# Mutating a minibinder against an InsJ-like protein

Our target is the insertion element IS150 protein InsJ-like helix-turn-helix domain-containing protein from Bacillaceae.

Target sequence: MVKFTLEQKINGVKQYLSGVEGHRIIAERIGVHSSVFLNWIKQYELHGNEAFLKRYTNYSVQYKLDVLNYMNDNGTSINETAAIFNIPSPSRVREWLKAFDSGGIDALLFHHVSLLY

Starting binder: MSEYERFEREYLRKNRGQLERFREQLKKENPGASPEEIEEIYNKNLMSTLKRFFKRYQRRRRRRRRRGRRQ

Co-folded model of the target and the binder:
Amino acid sequence: MVKFTLEQKINGVKQYLSGVEGHRIIAERIGVHSSVFLNWIKQYELHGNEAFLKRYTNYSVQYKLDVLNYMNDNGTSINETAAIFNIPSPSRVREWLKAFDSGGIDALLFHHVSLLY
Amino acid sequence: MSEYERFEREYLRKNRGQLERFREQLKKENPGASPEEIEEIYNKNLMSTLKRFFKRYQRRRRRRRRRGRRQ
Repeated sequence: MVKFTLEQKINGVKQYLSGVEGHRIIAERIGVHSSVFLNWIKQYELHGNEAFLKRYTNYSVQYKLDVLNYMNDNGTSINETAAIFNIPSPSRVREWLKAFDSGGIDALLFHHVSLLY
Repeated sequence: MSEYERFEREYLRKNRGQLERFREQLKKENPGASPEEIEEIYNKNLMSTLKRFFKRYQRRRRRRRRRGRRQ
């Protein structure tokens, strides 16, 4: 699995913001799926230089519930919700939602420790 | 007793263990919080959980009634 540094992500987004090339061409050149690259653009537009900074390695149950409650209360998509909360990978929000829907709050207590490991 | 109240009672009964674990986890995550602060967080999230799962419960009942109409 290819990992991208903070600098690589910011440089890619700045190439897009220069207005010369479309997002698909830039994503292809970097080697990232275009949908992932669009999420990087949104994250940078919302958070600037703080985009992509690591915030947590382990998310609390309270934080996970705040994220899921926000999404439910405001009707935001998984991608929008991840961007609003500055969560680098929207797949984390998707997995929290899946766990919560299948196993309730209990599933969020255990998933935050082992979900990405 | 209303349908929601019946659902709520059954959910609390069936899930007592996980809800107690949730309360204990909130204490661990908020070591300086008063019991009142912990209870507020607990009740807020329990209410949201109940509302979400009650909607799912109602959809399942509607699907069963549609299938049962085949006579």

Every structure and binding change we discuss is a computed prediction, with nothing measured at the bench.

## 1. Positions 22, 29 and 30

Here p.Phe22Ser, p.Glu29Asp and p.Asn30His sharply lower predicted binding relative to the starting binder, our first template. In its first helix, Phe22 rests against the target's Val61, Leu65 and Ile105, and Glu29 hydrogen-bonds to the backbone of target Val61 and Gln62. Loop residue Asn30 only grazes Gln62. The mutant has no reliable pose; losing the hydrophobic ring is a plausible cause, though we cannot separate the mutations.

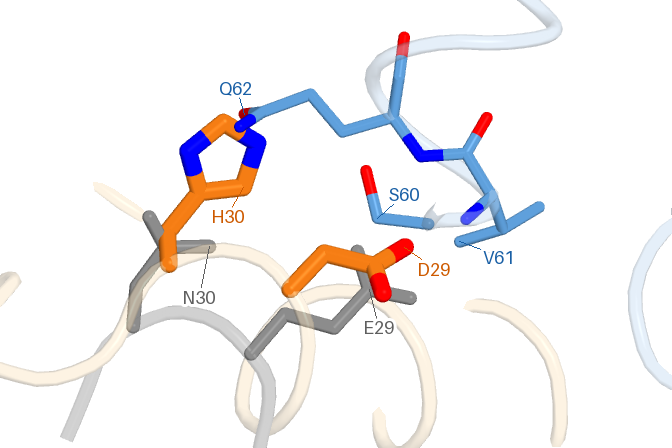
Binder mutations p.Glu29Asp and p.Asn30His, overlaid on the template's pose near target Ser60, Val61 and Gln62, with old side chains gray, new ones orange and target residues blue. The close-ups each come from a single predicted structure, whose polar contacts are dashed; the text counts only contacts that most of the models share.

## 2. Positions 25, 45 and 48

The p.Gln25Glu, p.Asn45Tyr, p.Ser48Gly mutant is a stronger predicted binder and becomes the template. In the second helix, Asn45 touched target Leu65 and hydrogen-bonded to Asn69. Tyrosine instead lies across the target's Gln62, Leu65 and Asp66, hydrogen-bonding to Asp66 and the Gln62 backbone. Binder positions 25 and 48 keep similar contacts, while Lys51 gains a salt bridge to target Asp73. The tyrosine may explain the gain, but it is not tested alone.

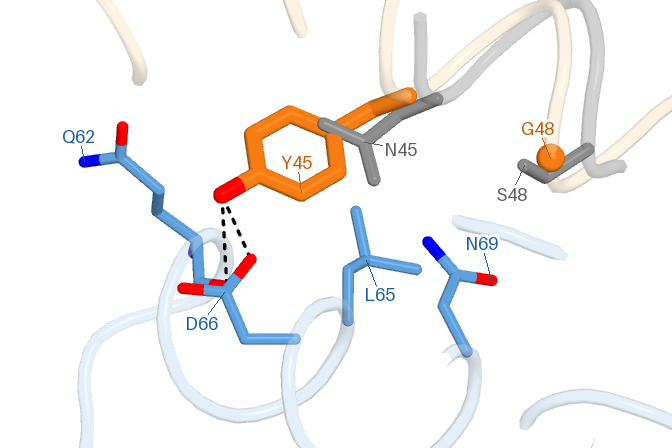
Binder mutations p.Asn45Tyr and p.Ser48Gly beside target Gln62, Leu65, Asp66 and Asn69.

## 3. Position 21

Carrying p.Arg21Gln, the binder is predicted to be far weaker than the template. Arg21, in the first helix, forms a salt bridge with target Asp106, which the shorter, neutral glutamine hardly reaches. The bridge from binder Lys51 to target Asp73 also disappears. We can infer that charge pairing matters here.

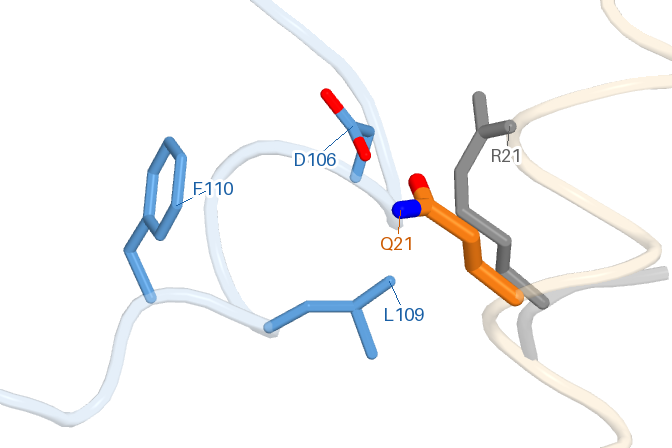
Binder mutation p.Arg21Gln with target Asp106, Leu109 and Phe110.

## 4. Position 41

Here p.Ile41Thr keeps predicted binding about steady, and we retain the template. Both side chains merely brush target Gln62 from the second helix, so trading a hydrophobic group for a smaller, polar one presumably costs little.

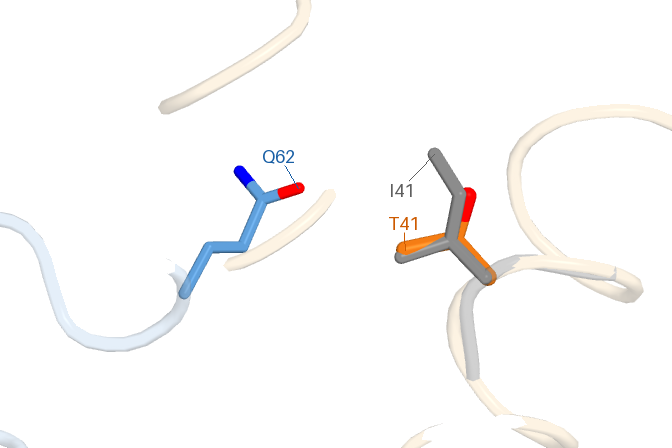
Binder mutation p.Ile41Thr next to target Gln62.

## 5. Position 22

The p.Phe22Arg mutant is a much weaker predicted binder than the template, with no dependable pose. This time the binder's Phe22 changes alone. The target's Val61, Leu65 and Ile105 offer a greasy surface, which probably suits an aromatic ring and cannot compensate for burying a charge.

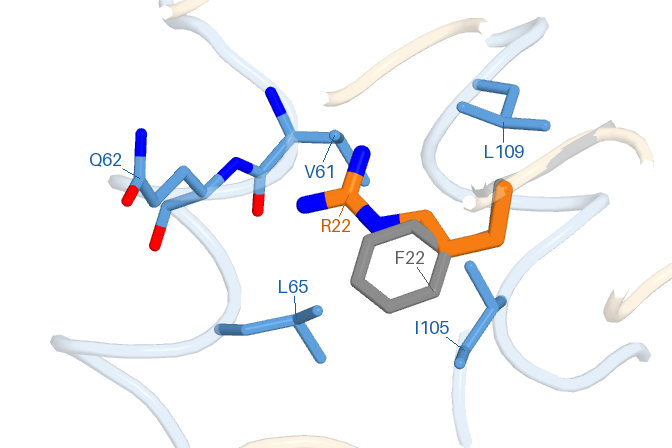
Binder mutation p.Phe22Arg, overlaid on the template's pose among target Val61, Gln62, Leu65, Ile105 and Leu109.

## 6. Position 29

Carrying p.Glu29Lys, the binder is predicted to be much like the template, which stays. Glutamate touches target Ser60 and Gln62 and hydrogen-bonds to the backbone of Val61 and Gln62; lysine only skims Gln62. Meanwhile, binder Arg56 gains a salt bridge to target Asp101. Either that compensates, or the glutamate's bonds are worth less than they look.

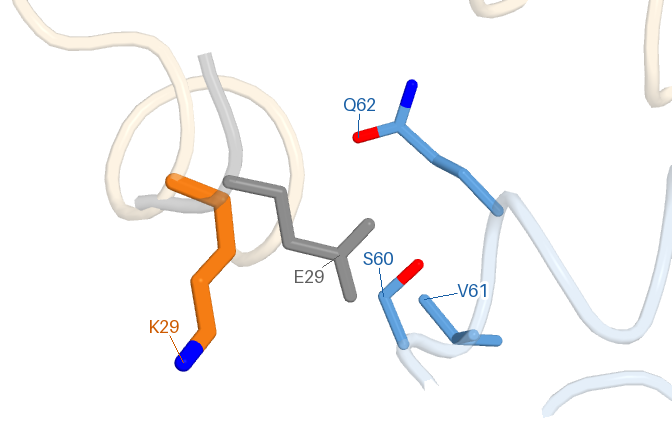
Binder mutation p.Glu29Lys near target Ser60, Val61 and Gln62.

## 7. Position 52

Here p.Arg52Phe raises predicted binding, and we carry it forward. From the second helix, arginine touched target Phe100, hydrogen-bonded to Asn72 and formed a salt bridge with Asp101. Phenylalanine gives up those polar bonds and nestles against the target's Asn72, Leu97 and Phe100. Binder Lys55 also gains a hydrogen bond to the target's Asn72 backbone. Covering this largely hydrophobic patch seems worth more than the charge pair.

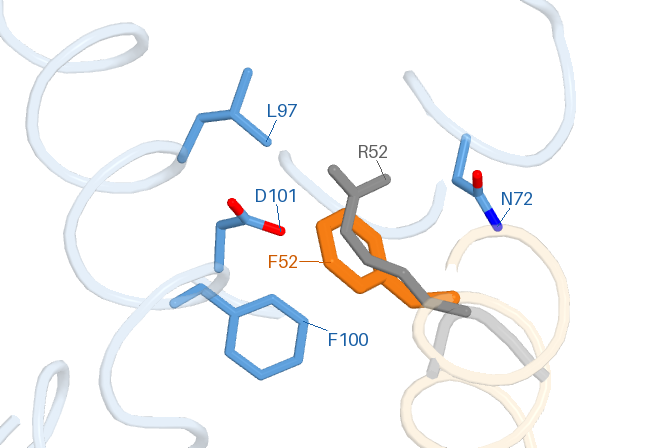
Binder mutation p.Arg52Phe among target Asn72, Leu97, Phe100 and Asp101.

## 8. Positions 49, 53 and 55

The p.Thr49Leu, p.Phe53Ser, p.Lys55Arg mutant is a far weaker predicted binder than our new template. All three sit in the second helix. Leucine keeps threonine's contacts with target Phe100 and Ile105. Serine, however, abandons the target's Phe100, Asp101 and Gly104, and arginine loses lysine's hydrogen bond to target Asn72. Either loss could contribute.

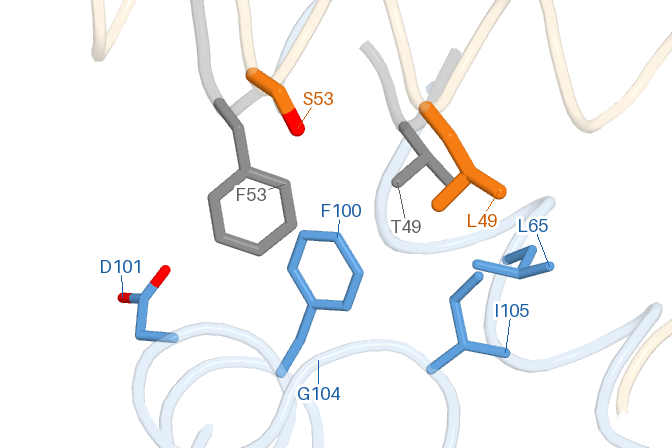
Binder mutations p.Thr49Leu and p.Phe53Ser with target Leu65, Phe100, Asp101, Gly104 and Ile105.

## 9. Positions 25, 45 and 52

Carrying p.Glu25Met, p.Tyr45Leu and p.Phe52Tyr, the binder is expected to be much weaker than the template. Methionine still meets target Leu109, but leucine loses the hydrogen bond to target Asp66. Binder Tyr52 leaves target Leu97 and gains hydrogen bonds, including to Asp101. The pose shifts, breaking the bridge from binder Arg21 to target Asp106 and the bonds from binder Gln18 to the target's Ile105 and Asp106 backbone. The new bonds apparently cannot repay these losses.

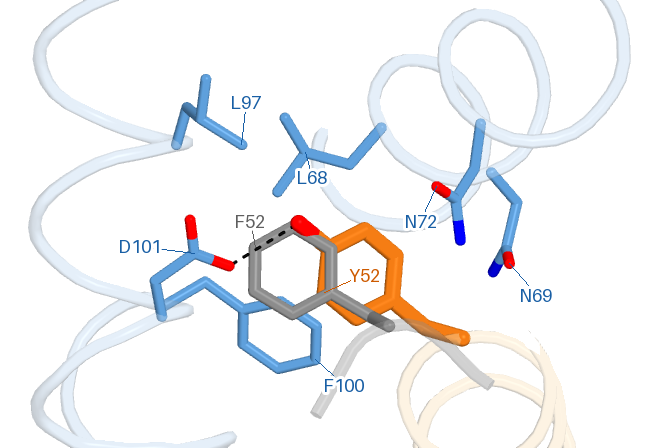
Binder mutation p.Phe52Tyr among target Leu68, Asn69, Asn72, Leu97, Phe100 and Asp101.

## 10. Positions 29, 48 and 51

Here p.Glu29Trp, p.Gly48Asn and p.Lys51Tyr lower predicted binding steeply. Tryptophan touches only target Ser60, asparagine settles against target Asn69, and tyrosine forfeits the salt bridge to target Asp73. Binder Lys55 also lets go of target Asn72. Since lysine was tolerated at position 29, we might suspect tryptophan's bulk or the second-helix changes more than the missing glutamate.

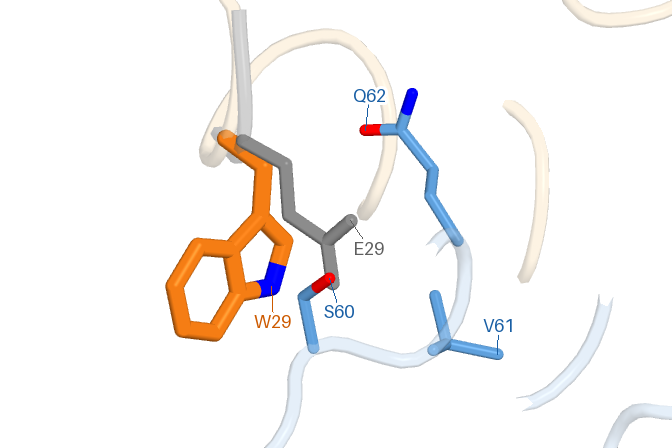
Binder mutation p.Glu29Trp beside target Ser60, Val61 and Gln62.

## 11. Positions 22, 30 and 53

The p.Phe22Ala, p.Asn30Leu, p.Phe53Met mutant is a much weaker predicted binder than the template, and its placement is uncertain. It removes an aromatic ring from each helix, along with the amide through which binder Asn30 now hydrogen-bonds to target Gln62. Alanine is probably too small to cover the target's Val61, Leu65 and Ile105, though it may not be the only problem.

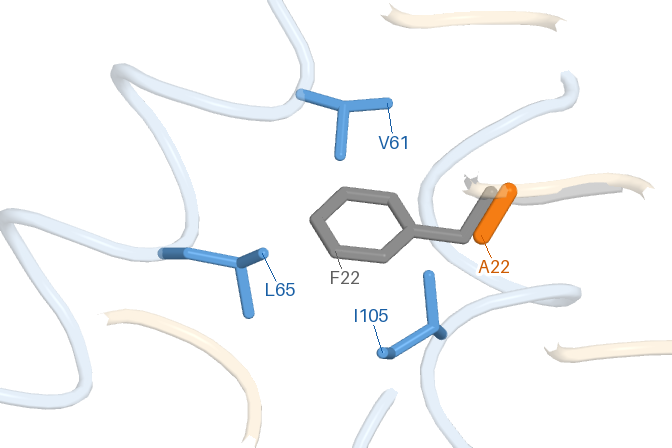
Binder mutation p.Phe22Ala, overlaid on the template's pose near target Val61, Leu65 and Ile105.

## 12. Position 53

Carrying p.Phe53Leu, the binder is predicted to fall far below the template. Phenylalanine spreads over the target's Phe100, Asp101 and Gly104, whereas leucine scarcely reaches Phe100. Binder Lys55 again loses target Asn72. So hydrophobicity alone seems insufficient: the site probably needs the ring's reach and flat face.

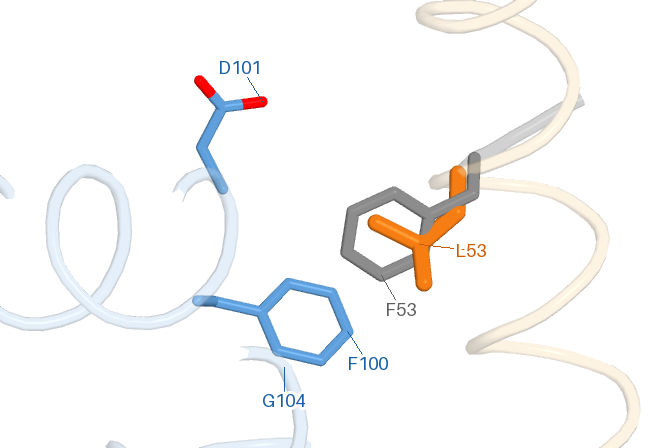
Binder mutation p.Phe53Leu with target Phe100, Asp101 and Gly104.

## 13. Position 4

Here p.Tyr4Phe leaves predicted binding essentially unchanged, and the template stays. This position, early in the first helix, makes no lasting contact with the target with or without its hydroxyl.

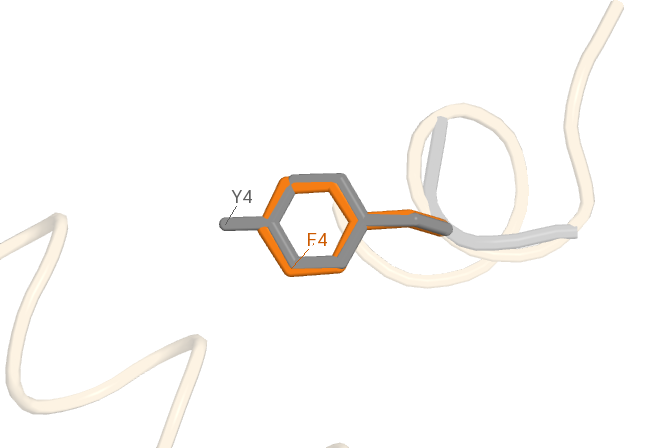
Binder mutation p.Tyr4Phe, with no target residue near enough to draw.

## 14. Positions 25, 29 and 45

The p.Glu25Met, p.Glu29Thr, p.Tyr45Asn mutant is a far weaker predicted binder than the template. Methionine stays against target Leu109, while threonine loses touch with the target. Asparagine reaches target Gln62 and Leu65 but misses Asp66. The pose shifts, and binder Phe22 leaves target Leu65. Notice that both mutants replacing Tyr45 move, which suggests it steadies the pose, although both also carry Met25.

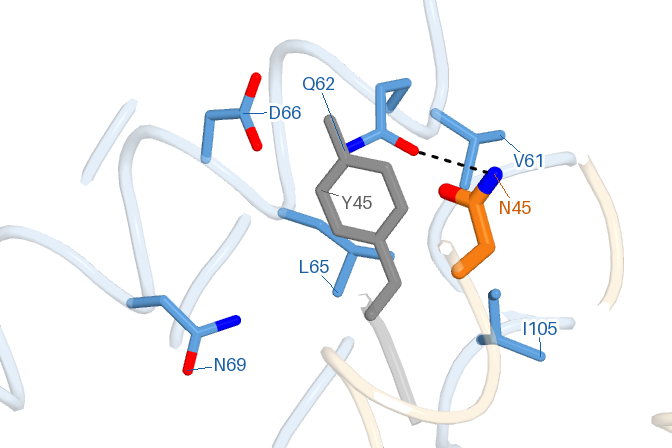
Binder mutation p.Tyr45Asn among target Val61, Gln62, Leu65, Asp66, Asn69 and Ile105.

## 15. Position 69

Carrying p.Arg69Leu, the binder is probably no different from the template in predicted binding, so we leave the mutation behind. Neither side chain engages the target from this far end of the second helix. Binder Arg56 loses some contact with target Asp101, at no evident cost.

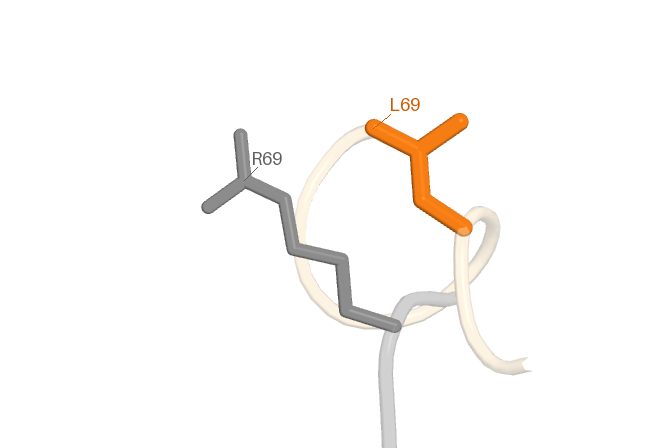
Binder mutation p.Arg69Leu, with the template overlaid on the mutant's pose and no target residue near enough to draw.

## 16. Positions 22, 48 and 56

Here p.Phe22Trp, p.Gly48Tyr and p.Arg56Asn greatly lower predicted binding. Tryptophan keeps phenylalanine's partners and adds target Gln62, while tyrosine leans on target Asn69. Asparagine, however, loses the salt bridge to target Asp101. That loss or crowding by the larger rings could be responsible; the contacts do not settle it.

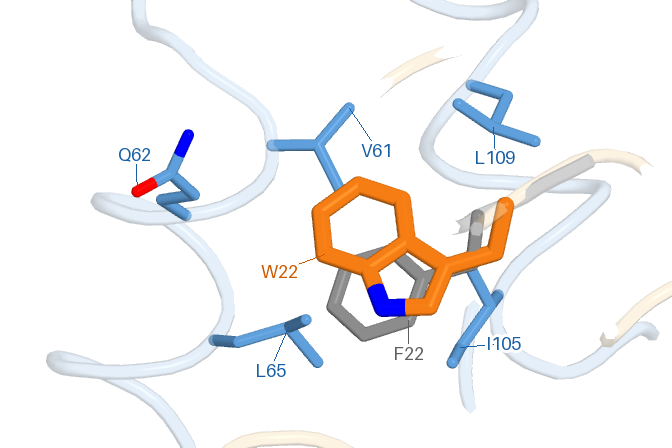
Binder mutation p.Phe22Trp among target Val61, Gln62, Leu65, Ile105 and Leu109.

## What this target wants

Our best design is mutant 7, which combines p.Gln25Glu, p.Asn45Tyr, p.Ser48Gly and p.Arg52Phe. It is predicted to bind far better than the starting binder, with a confidently modelled interface.

Final binder: MSEYERFEREYLRKNRGQLERFREELKKENPGASPEEIEEIYNKYLMGTLKFFFKRYQRRRRRRRRRGRRQ

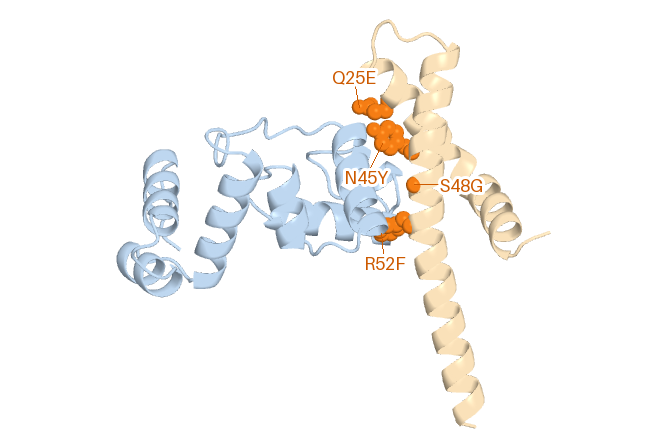
The final complex, with the target pale blue, the binder pale orange and side chains that differ from the start as orange spheres.

The predictions favor an aromatic core presented by two helices. Single mutations support the binder's Phe22 against target Val61, Leu65 and Ile105, its Phe52 against target Leu97 and Phe100, and its Phe53 over target Phe100 and Gly104. They also favor Tyr45, whose ring covers target Leu65 while its hydroxyl can reach Asp66, though that evidence comes from combined mutations.

Around this core, they favor positive side chains facing the target's aspartates: most clearly Arg21 opposite Asp106, and more tentatively Lys51 opposite Asp73 and Arg56 opposite Asp101. Binder positions 4, 41 and 69 tolerate the substitutions tried, and position 29 accepts lysine.

What should we avoid? The predictions argue against charged or small residues at binder position 22, giving up the ring at 53, and neutralizing 21. Larger residues at 48 and replacements for Tyr45 also deserve caution, since they appear only in combinations predicted to bind far more weakly than their template.